Interviewer: How does the starting design, a 74-residue minibinder, sit on its target, a DUF982 domain-containing protein from an unclassified Mesorhizobium?

The target sequence is MDRQPNRPVHVMFDGRIEEIATVERALHFLRRWPEDRRGHVYLCTWNACNAVSIGHVSEIDAMRTFIGFAEVTGIYVRAEDVPVVVSKPRAPLFKAGRR

The starting binder is SKISIEAAKKMAEEVFAKLAKKDSSAKGKEITRFFRWLYSTFIRQAEEDAKNPANEDKVQSILKELLKIMAFAQ

Computed backbone of the complex, before any changes:
């Protein structure tokens, strides 16, 4: 299950994988991007994400633009590379059993 | 100065032709793909809004932003 093909985006930043599922999360991430690395792709991504509120860009298109930013900057994490939450309970739990 | 959708498309095609000649590496292709996707997004919105003449100011705003994006791509 782990990653829907058309929804969650994952990025590697500062040694951590972050899930970016909305434009609001993308903007929060972009505010943390180093100022000395804010080139043309960053600026256009920032503008596209902000354009959602004024109707110039749909949220889906803005998130696709953010994916492009992540790819160009080398932080994009493919769904197959995201750690999967490990399995269900195995023999779990004796449930406070008695025995 | 008013910008036509046709003029914006023509400018964009010239930029993309230059990008393809400038850097054919995998990285250059990723960057070109990024700008092509962004271009298509703004053009689609501009064409939709242009169906209603009352949206002319919006269309101009979208096209001005697109031209800035294309200038960054160069």
């Amino acid at each position: 299950m782990d990653r829907q093909p058309n929804r969650p985006v994952h990025v590697m930043f500062d040694g951590r994988i972050e899930e970016i599922a909305t434009v609001e999360r993308a903007l929060h991430f972009l505010r943390r991007w180093p100022e000395d690395r804010r080139g043309h792709v960053y600026l256009c991504t920032w503008n596209a994400c902000n354009a959602v509120s004024i109707g110039h860009v749909s949220e889906i298109d803005a998130m696709r633009t953010f994916i492009g930013f992540a790819e160009v900057t080398g932080i994009y994490v493919r769904a197959e590379d995201v750690p999967v939450v490990v399995s269900k309970p195995r023999a779990p739990l004796f449930k406070a059993g008695r025995r | 100065s008013k910008i036509s959708i046709e003029a914006a498309k023509k400018m964009a095609e010239e930029v993309f032709a230059k990008l393809a000649k400038k850097d054919s590496s995998a990285k250059g292709k990723e960057i070109t793909r990024f700008f092509r996707w962004l271009y298509s997004t703004f053009i689609r919105q501009a064409e939709e809004d242009a169906k209603n003449p009352a949206n002319e100011d919006k269309v101009q705003s979208i096209l001005k932003e697109l031209l800035k994006i294309m200038a960054f791509a160069q």

Designer: All structures and binding effects here are a model's predictions, with no assay behind them. The binder presents its second and third helices. On the second, Phe34 lies against the target's Val41, Cys44, Thr65 and Gly68, with binder Phe35 and Leu38 sharing that patch. Binder Arg33 and Arg44 form salt bridges to target Glu71 and Asp61, respectively. On the third helix, Ile69 and Phe72 also meet target Cys44. This design is our first baseline.

Interviewer: Does F34I weaken predicted binding?

Designer: Yes, greatly. The binder's Phe34 ring spans the patch from target Val41 to Gly68, and with isoleucine the candidate has no reliable placement. A shorter, branched side chain probably cannot cover the same surface, however hydrophobic it is.

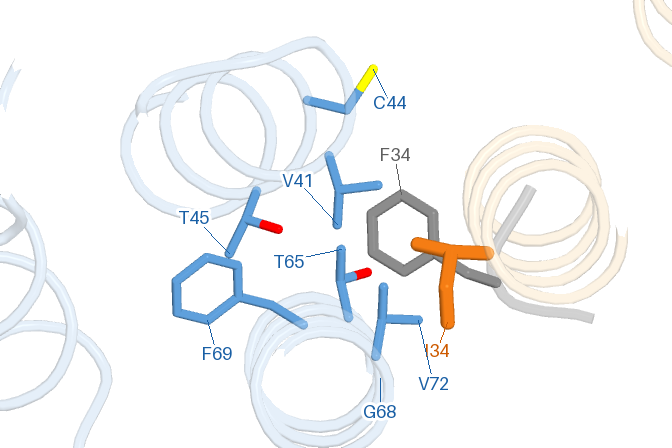
F34I is shown near target Val41, Cys44, Thr65 and Gly68, with the old side chain gray, the new one orange and target residues blue. These views use one predicted model apiece and draw its polar contacts as dashes; the text follows the consensus of the predictions, so the two can differ.

Interviewer: Is K27W likely to strengthen binding?

Designer: No, it probably weakens it sharply. Binder Lys27, on the second helix, donates a hydrogen bond to the backbone of target Val72. A bulky, rigid indole may not fit there, though the candidate's pose is too uncertain to tell.

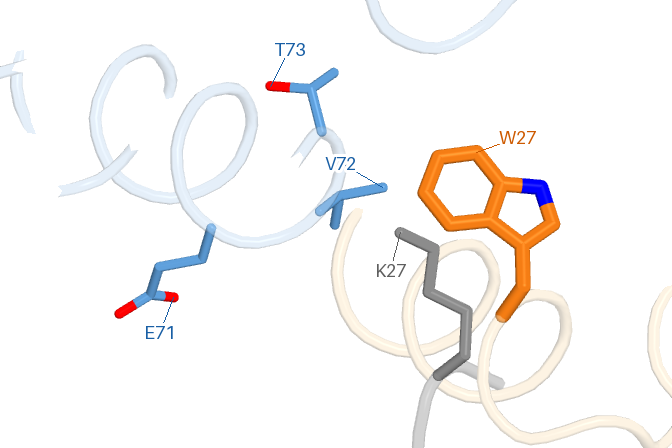
K27W is shown beside target Glu71, Val72 and Thr73.

Interviewer: Does F34H/K58A make this a weaker binder?

Designer: Yes, much weaker in the model, with no dependable pose. Histidine keeps a ring at binder position 34, but a smaller, more polar one that may suit target Val41 and Cys44 poorly. Binder Lys58, on the third helix, only grazes target His56, so I suspect the ring, although the swaps aren't separated.

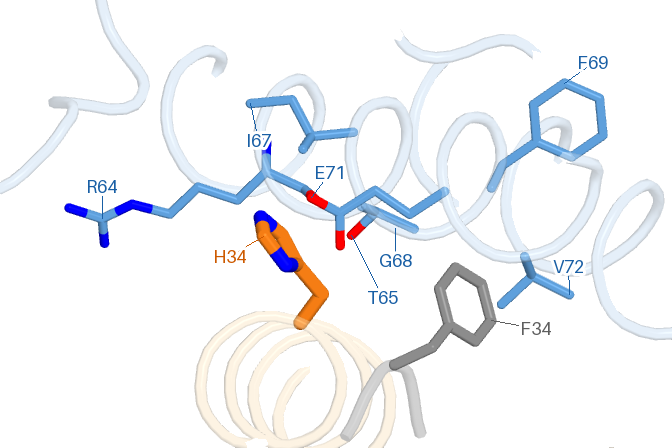
F34H is shown with target Thr65, Gly68, Phe69 and Val72.

Interviewer: Does R33I/F72W weaken binding?

Designer: Yes, it is predicted to. Isoleucine cannot keep binder Arg33's salt bridge to target Glu71. Tryptophan enlarges binder Phe72, whose ring rests against target His40, Leu43 and Cys44. Lost charge pairing or crowding could be responsible, but the new contacts are unresolved.

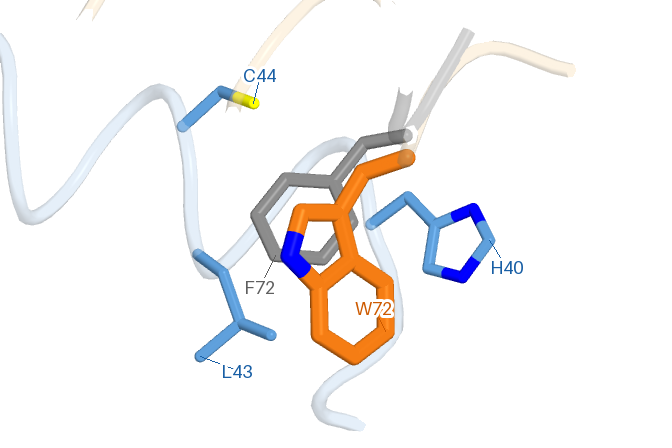
F72W is overlaid on the earlier design's pose, near target His40, Leu43 and Cys44.

Interviewer: Is Q45R/F72V likely to strengthen binding?

Designer: No, it probably weakens it. Binder Gln45, on the second helix, leans on target His56, where arginine would add length and charge. Valine could retain binder Phe72's backbone hydrogen bond to target His40, but would presumably cover less surface. Without a trustworthy pose, both remain suspects.

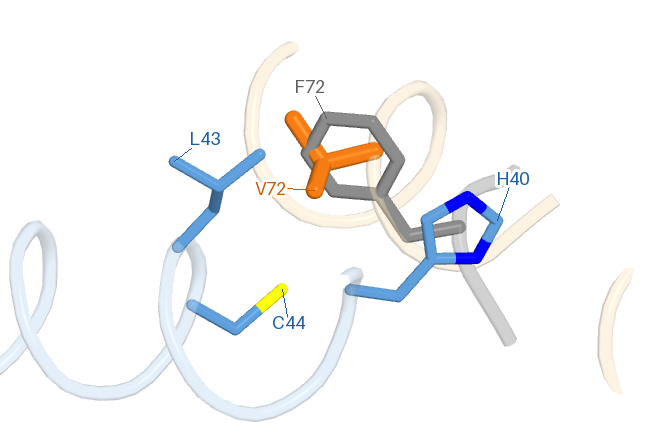
F72V is shown beside target His40, Leu43 and Cys44.

Interviewer: Does S61N/F72M make it a weaker binder?

Designer: Yes, weaker by prediction, and its placement is unclear. Binder Ser61, on the third helix, hardly reaches target His56, whereas binder Phe72 is well engaged. Flexible methionine may be a poor substitute for that flat ring, though the asparagine could contribute.

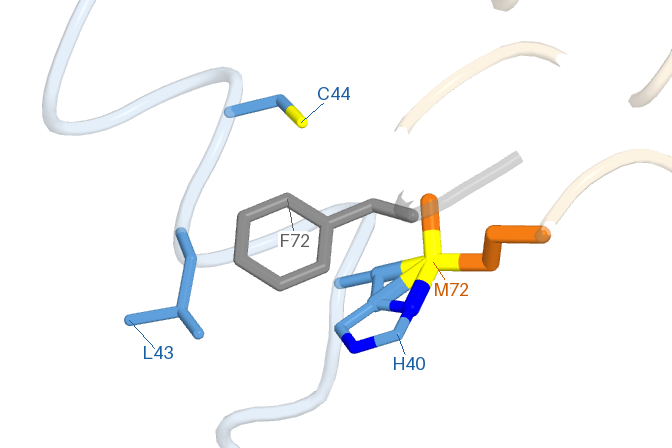
F72M is shown with target His40, Leu43 and Cys44.

Interviewer: Does T41D/Q45H weaken modelled binding?

Designer: Yes, it does. Binder Thr41, on the second helix, touches target Val57 and Asp61, so aspartate would put a negative charge beside a hydrophobic group and another acid. Histidine also replaces the binder glutamine lying against target His56. Repulsion is plausible, but no reliable pose confirms it.

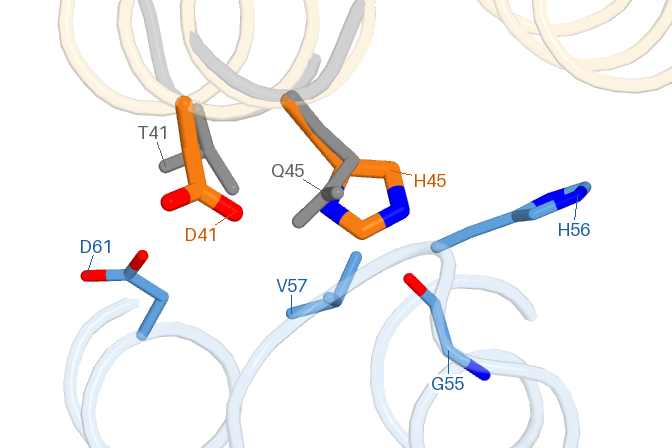
T41D/Q45H is overlaid on the earlier design's pose, near target His56, Val57 and Asp61.

Interviewer: Is K27L/R33K likely to strengthen binding?

Designer: Yes, likely by a large margin, and this becomes the baseline. Binder Leu27 gives up the hydrogen bond to target Val72 and only brushes it, while Lys33 keeps the salt bridge to target Glu71. Binder Phe34 now also reaches target Phe69, although binder Glu30 comes near the like-charged Glu71. The helix may seat its ring better, but neither swap can be credited alone.

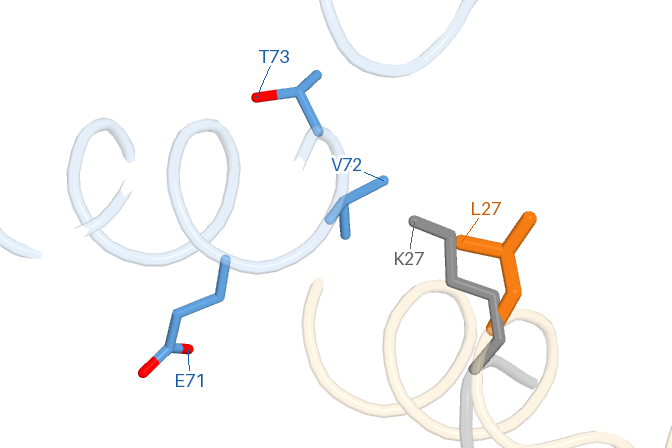
K27L is shown beside target Glu71, Val72 and Thr73.

Interviewer: Does K33E/E65R make that baseline a weaker binder?

Designer: Yes, far weaker in the prediction, with no settled pose. Reversing the charge at binder position 33 probably turns attraction to target Glu71 into repulsion. Binder Glu65, on the third helix, has no consistent target partner in this baseline, so its part is harder to judge.

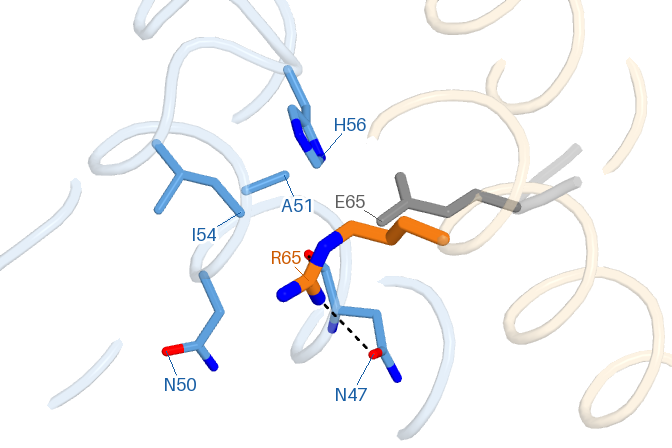
E65R is shown near target Asn47, Ala51 and His56.

Interviewer: Does F16L weaken binding?

Designer: No, predicted binding looks unaffected. Position 16 is on the binder's first helix, and neither side chain holds a contact with the target. Binder Glu30 comes to touch target Val72, without evident benefit. The baseline keeps Phe16.

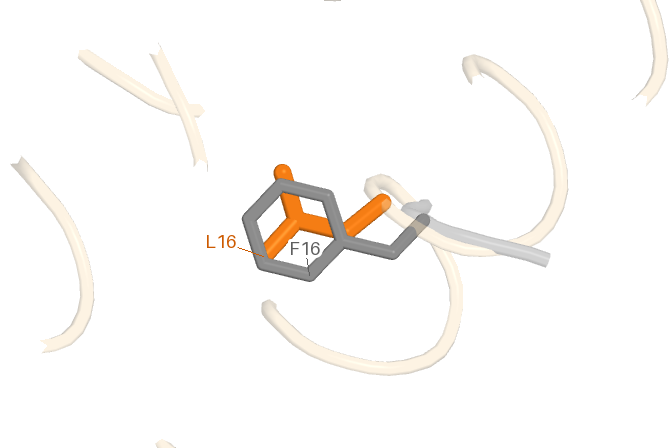
F16L is shown with no target residue close enough to draw.

Interviewer: Is W37D likely to strengthen binding?

Designer: Yes, likely, and it is carried forward. Binder Trp37, on the second helix, lies across target Asp61, Arg64 and Thr65 and hydrogen-bonds to that threonine, whereas aspartate makes no lasting contact. Binder Arg44 also moves near target Arg64, and binder Lys58 leaves target Gly55. These contacts don't explain the gain, though an acid might ease the positive charge around those arginines.

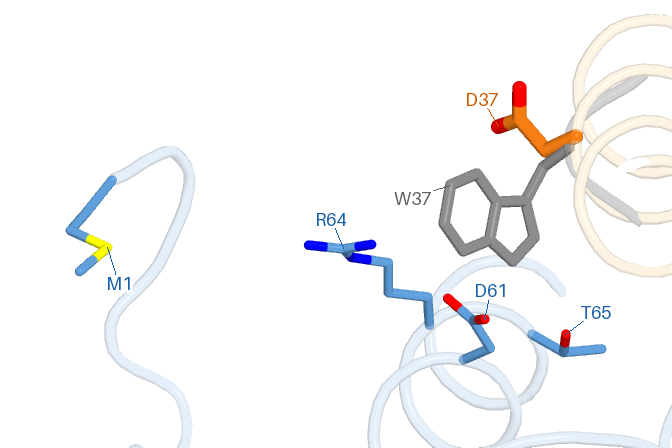
W37D is shown with target Asp61, Arg64 and Thr65.

Interviewer: Does F34I/L38I make this a weaker binder?

Designer: Yes, it is expected to be much weaker. Binder Phe34 and Leu38 jointly cover target Cys44 and Thr65, and the isoleucine pair yields no convincing placement. F34I was already damaging alone, so this says little about L38I.

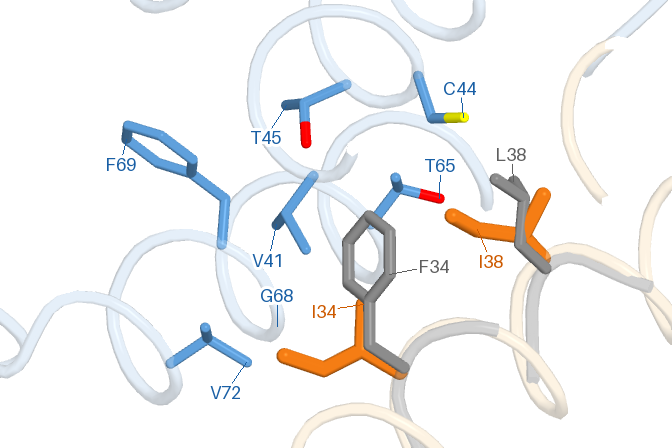
F34I/L38I is overlaid on the earlier design's pose, near target Val41, Cys44, Thr65 and Phe69.

Interviewer: Does E65V/I69H weaken predicted binding?

Designer: Yes, severely. Binder position 65 trades a glancing contact with target Asn47 for one with His56. Binder His69 still meets target Cys44 and adds Asn47, while binder Phe35 also reaches Cysteine 44 of the target. Contact alone doesn't explain the loss; partly burying a polar imidazole may be costly, as may removing the glutamate.

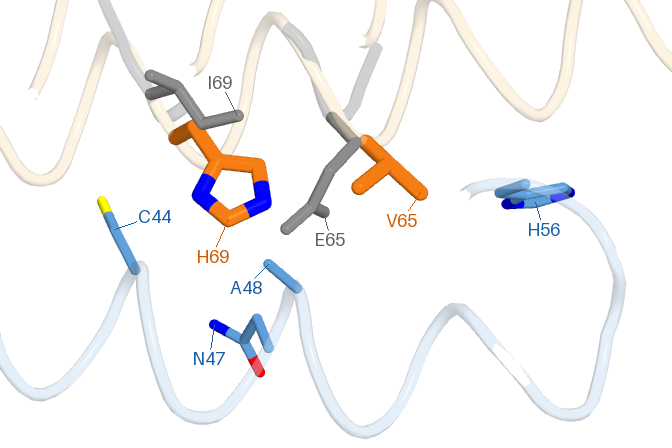
E65V/I69H is shown with target Cys44, Asn47, Ala48 and His56.

Interviewer: Is F34A/F42Y likely to strengthen binding?

Designer: No, it probably weakens it greatly, and the pose becomes uncertain. Alanine removes the binder ring spanning target Val41 to Phe69, presumably leaving a cavity. Tyrosine adds a hydroxyl to binder Phe42, a second-helix neighbour of target Val57, but that effect can't be separated.

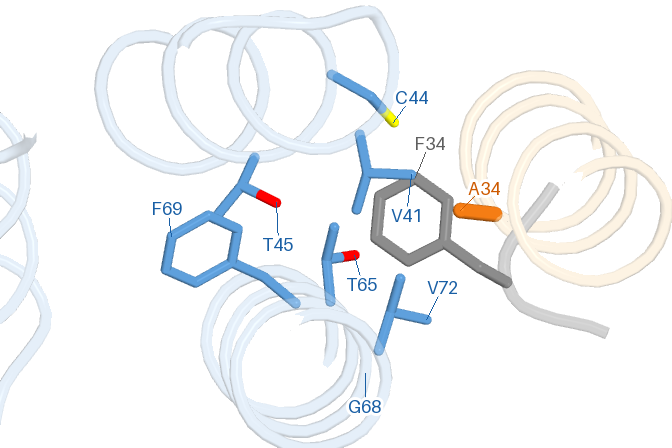
F34A is shown with target Val41, Cys44, Thr65, Gly68 and Phe69.

Interviewer: Does I31T/E65T make it a weaker binder?

Designer: Yes, far weaker as computed. Binder Ile31, on the second helix, rests against target Val72, while threonine only skims that residue and target Val41. Binder Thr65 gains a hydrogen bond to target His56, but binder Lys58 and Phe72 lose their packing against target His56 and His40, respectively. Looser packing may outweigh the new bond.

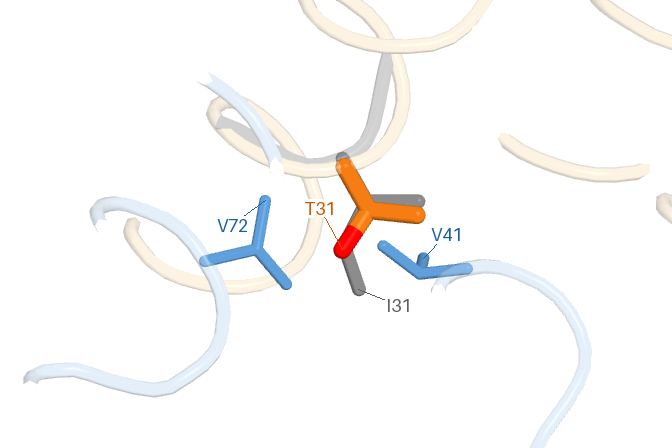
I31T is shown beside target Val41 and Val72.

Interviewer: Does S61G/I69E weaken binding?

Designer: Yes, the predicted loss is large. The contacts hardly explain it: binder position 61 still grazes target His56, position 69 still meets target Cys44, and binder Phe35 joins it there. Glutamate probably pays to shed water against that nonpolar side chain, and glycine may loosen the third helix.

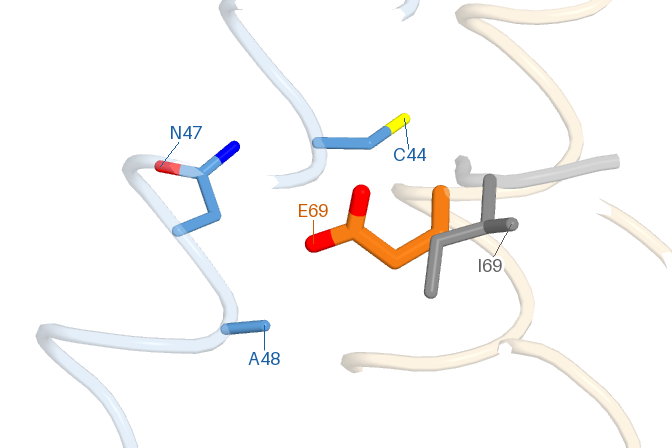
I69E is shown with target Cys44, Asn47 and Ala48.

Interviewer: Is T41G/I69L likely to strengthen binding?

Designer: Yes, likely, and both swaps enter the baseline. Binder Leu69 keeps a hydrophobic contact with target Cys44 and extends to Asn47. Where binder Thr41 pressed against target Asp61, glycine only brushes it and Val57. Binder Phe42 gains target Ala48 and Ala51, and binder Asp37 reaches target Arg64, though binder Lys58 leaves target His56. Less bulk may let the second helix settle closer, but the leucine could matter as much.

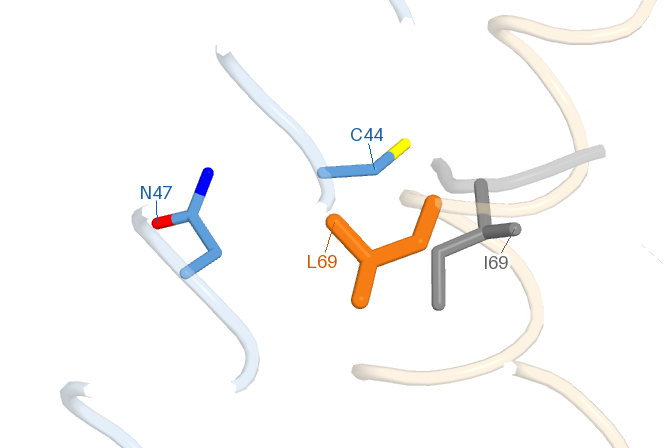
I69L is shown beside target Cys44 and Asn47.

Interviewer: Does L38K/K58A make this a weaker binder?

Designer: Yes, much weaker in the model, with no reliable pose. Lysine would bring charge to binder Leu38's hydrophobic contact with target Cys44. Alanine removes binder Lys58's hydrogen bond to the backbone of target Gly55. Either could hurt, and K58A never appears alone.

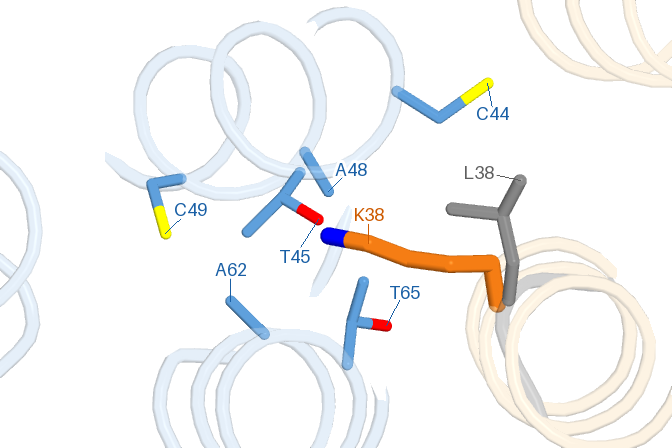
L38K is overlaid on the earlier design's pose, near target Cys44, Ala48 and Thr65.

Interviewer: Which design comes out best overall?

Designer: The one carrying K27L/R33K/W37D/T41G/I69L. It is predicted to bind far better than the start, with a confidently modelled interface.

Its sequence is SKISIEAAKKMAEEVFAKLAKKDSSALGKEITKFFRDLYSGFIRQAEEDAKNPANEDKVQSILKELLKLMAFAQ

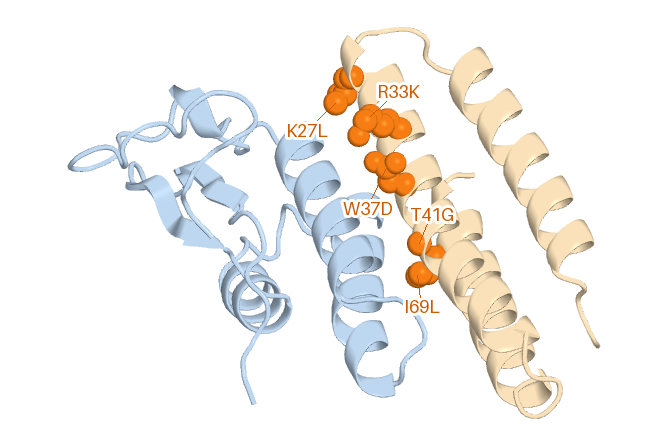
The whole final complex is shown with the target pale blue, the binder pale orange and side chains that differ from the start as orange spheres.

Interviewer: What does this target want from a binder?

Designer: The predictions favor hydrophobic cover around target Val41 and Cys44. The clearest requirement is phenylalanine at binder position 34, surrounded by Ile31, Phe35 and Leu38, with Leu69 and Phe72 on the third helix. Binder Phe42, Gln45 and Ile62 cover the target's His56 and Val57 loop, while binder Lys58 and Glu65 supply hydrogen bonds there.

They also favor positive side chains at binder positions 33 and 44, facing target Glu71 and Asp61, although position 44 is never varied. Extra bulk is not always useful: aspartate beats tryptophan at binder position 37, and the best design has leucine at 27 and glycine at 41.

On the binder, they argue against replacing Phe34 or Phe72, tryptophan at 27, acids at 33 or 41, and polar or charged side chains at 31, 38 or 69. Most of that rests on paired swaps, so the single swaps at 27, 34 and 37 give the firmest lessons.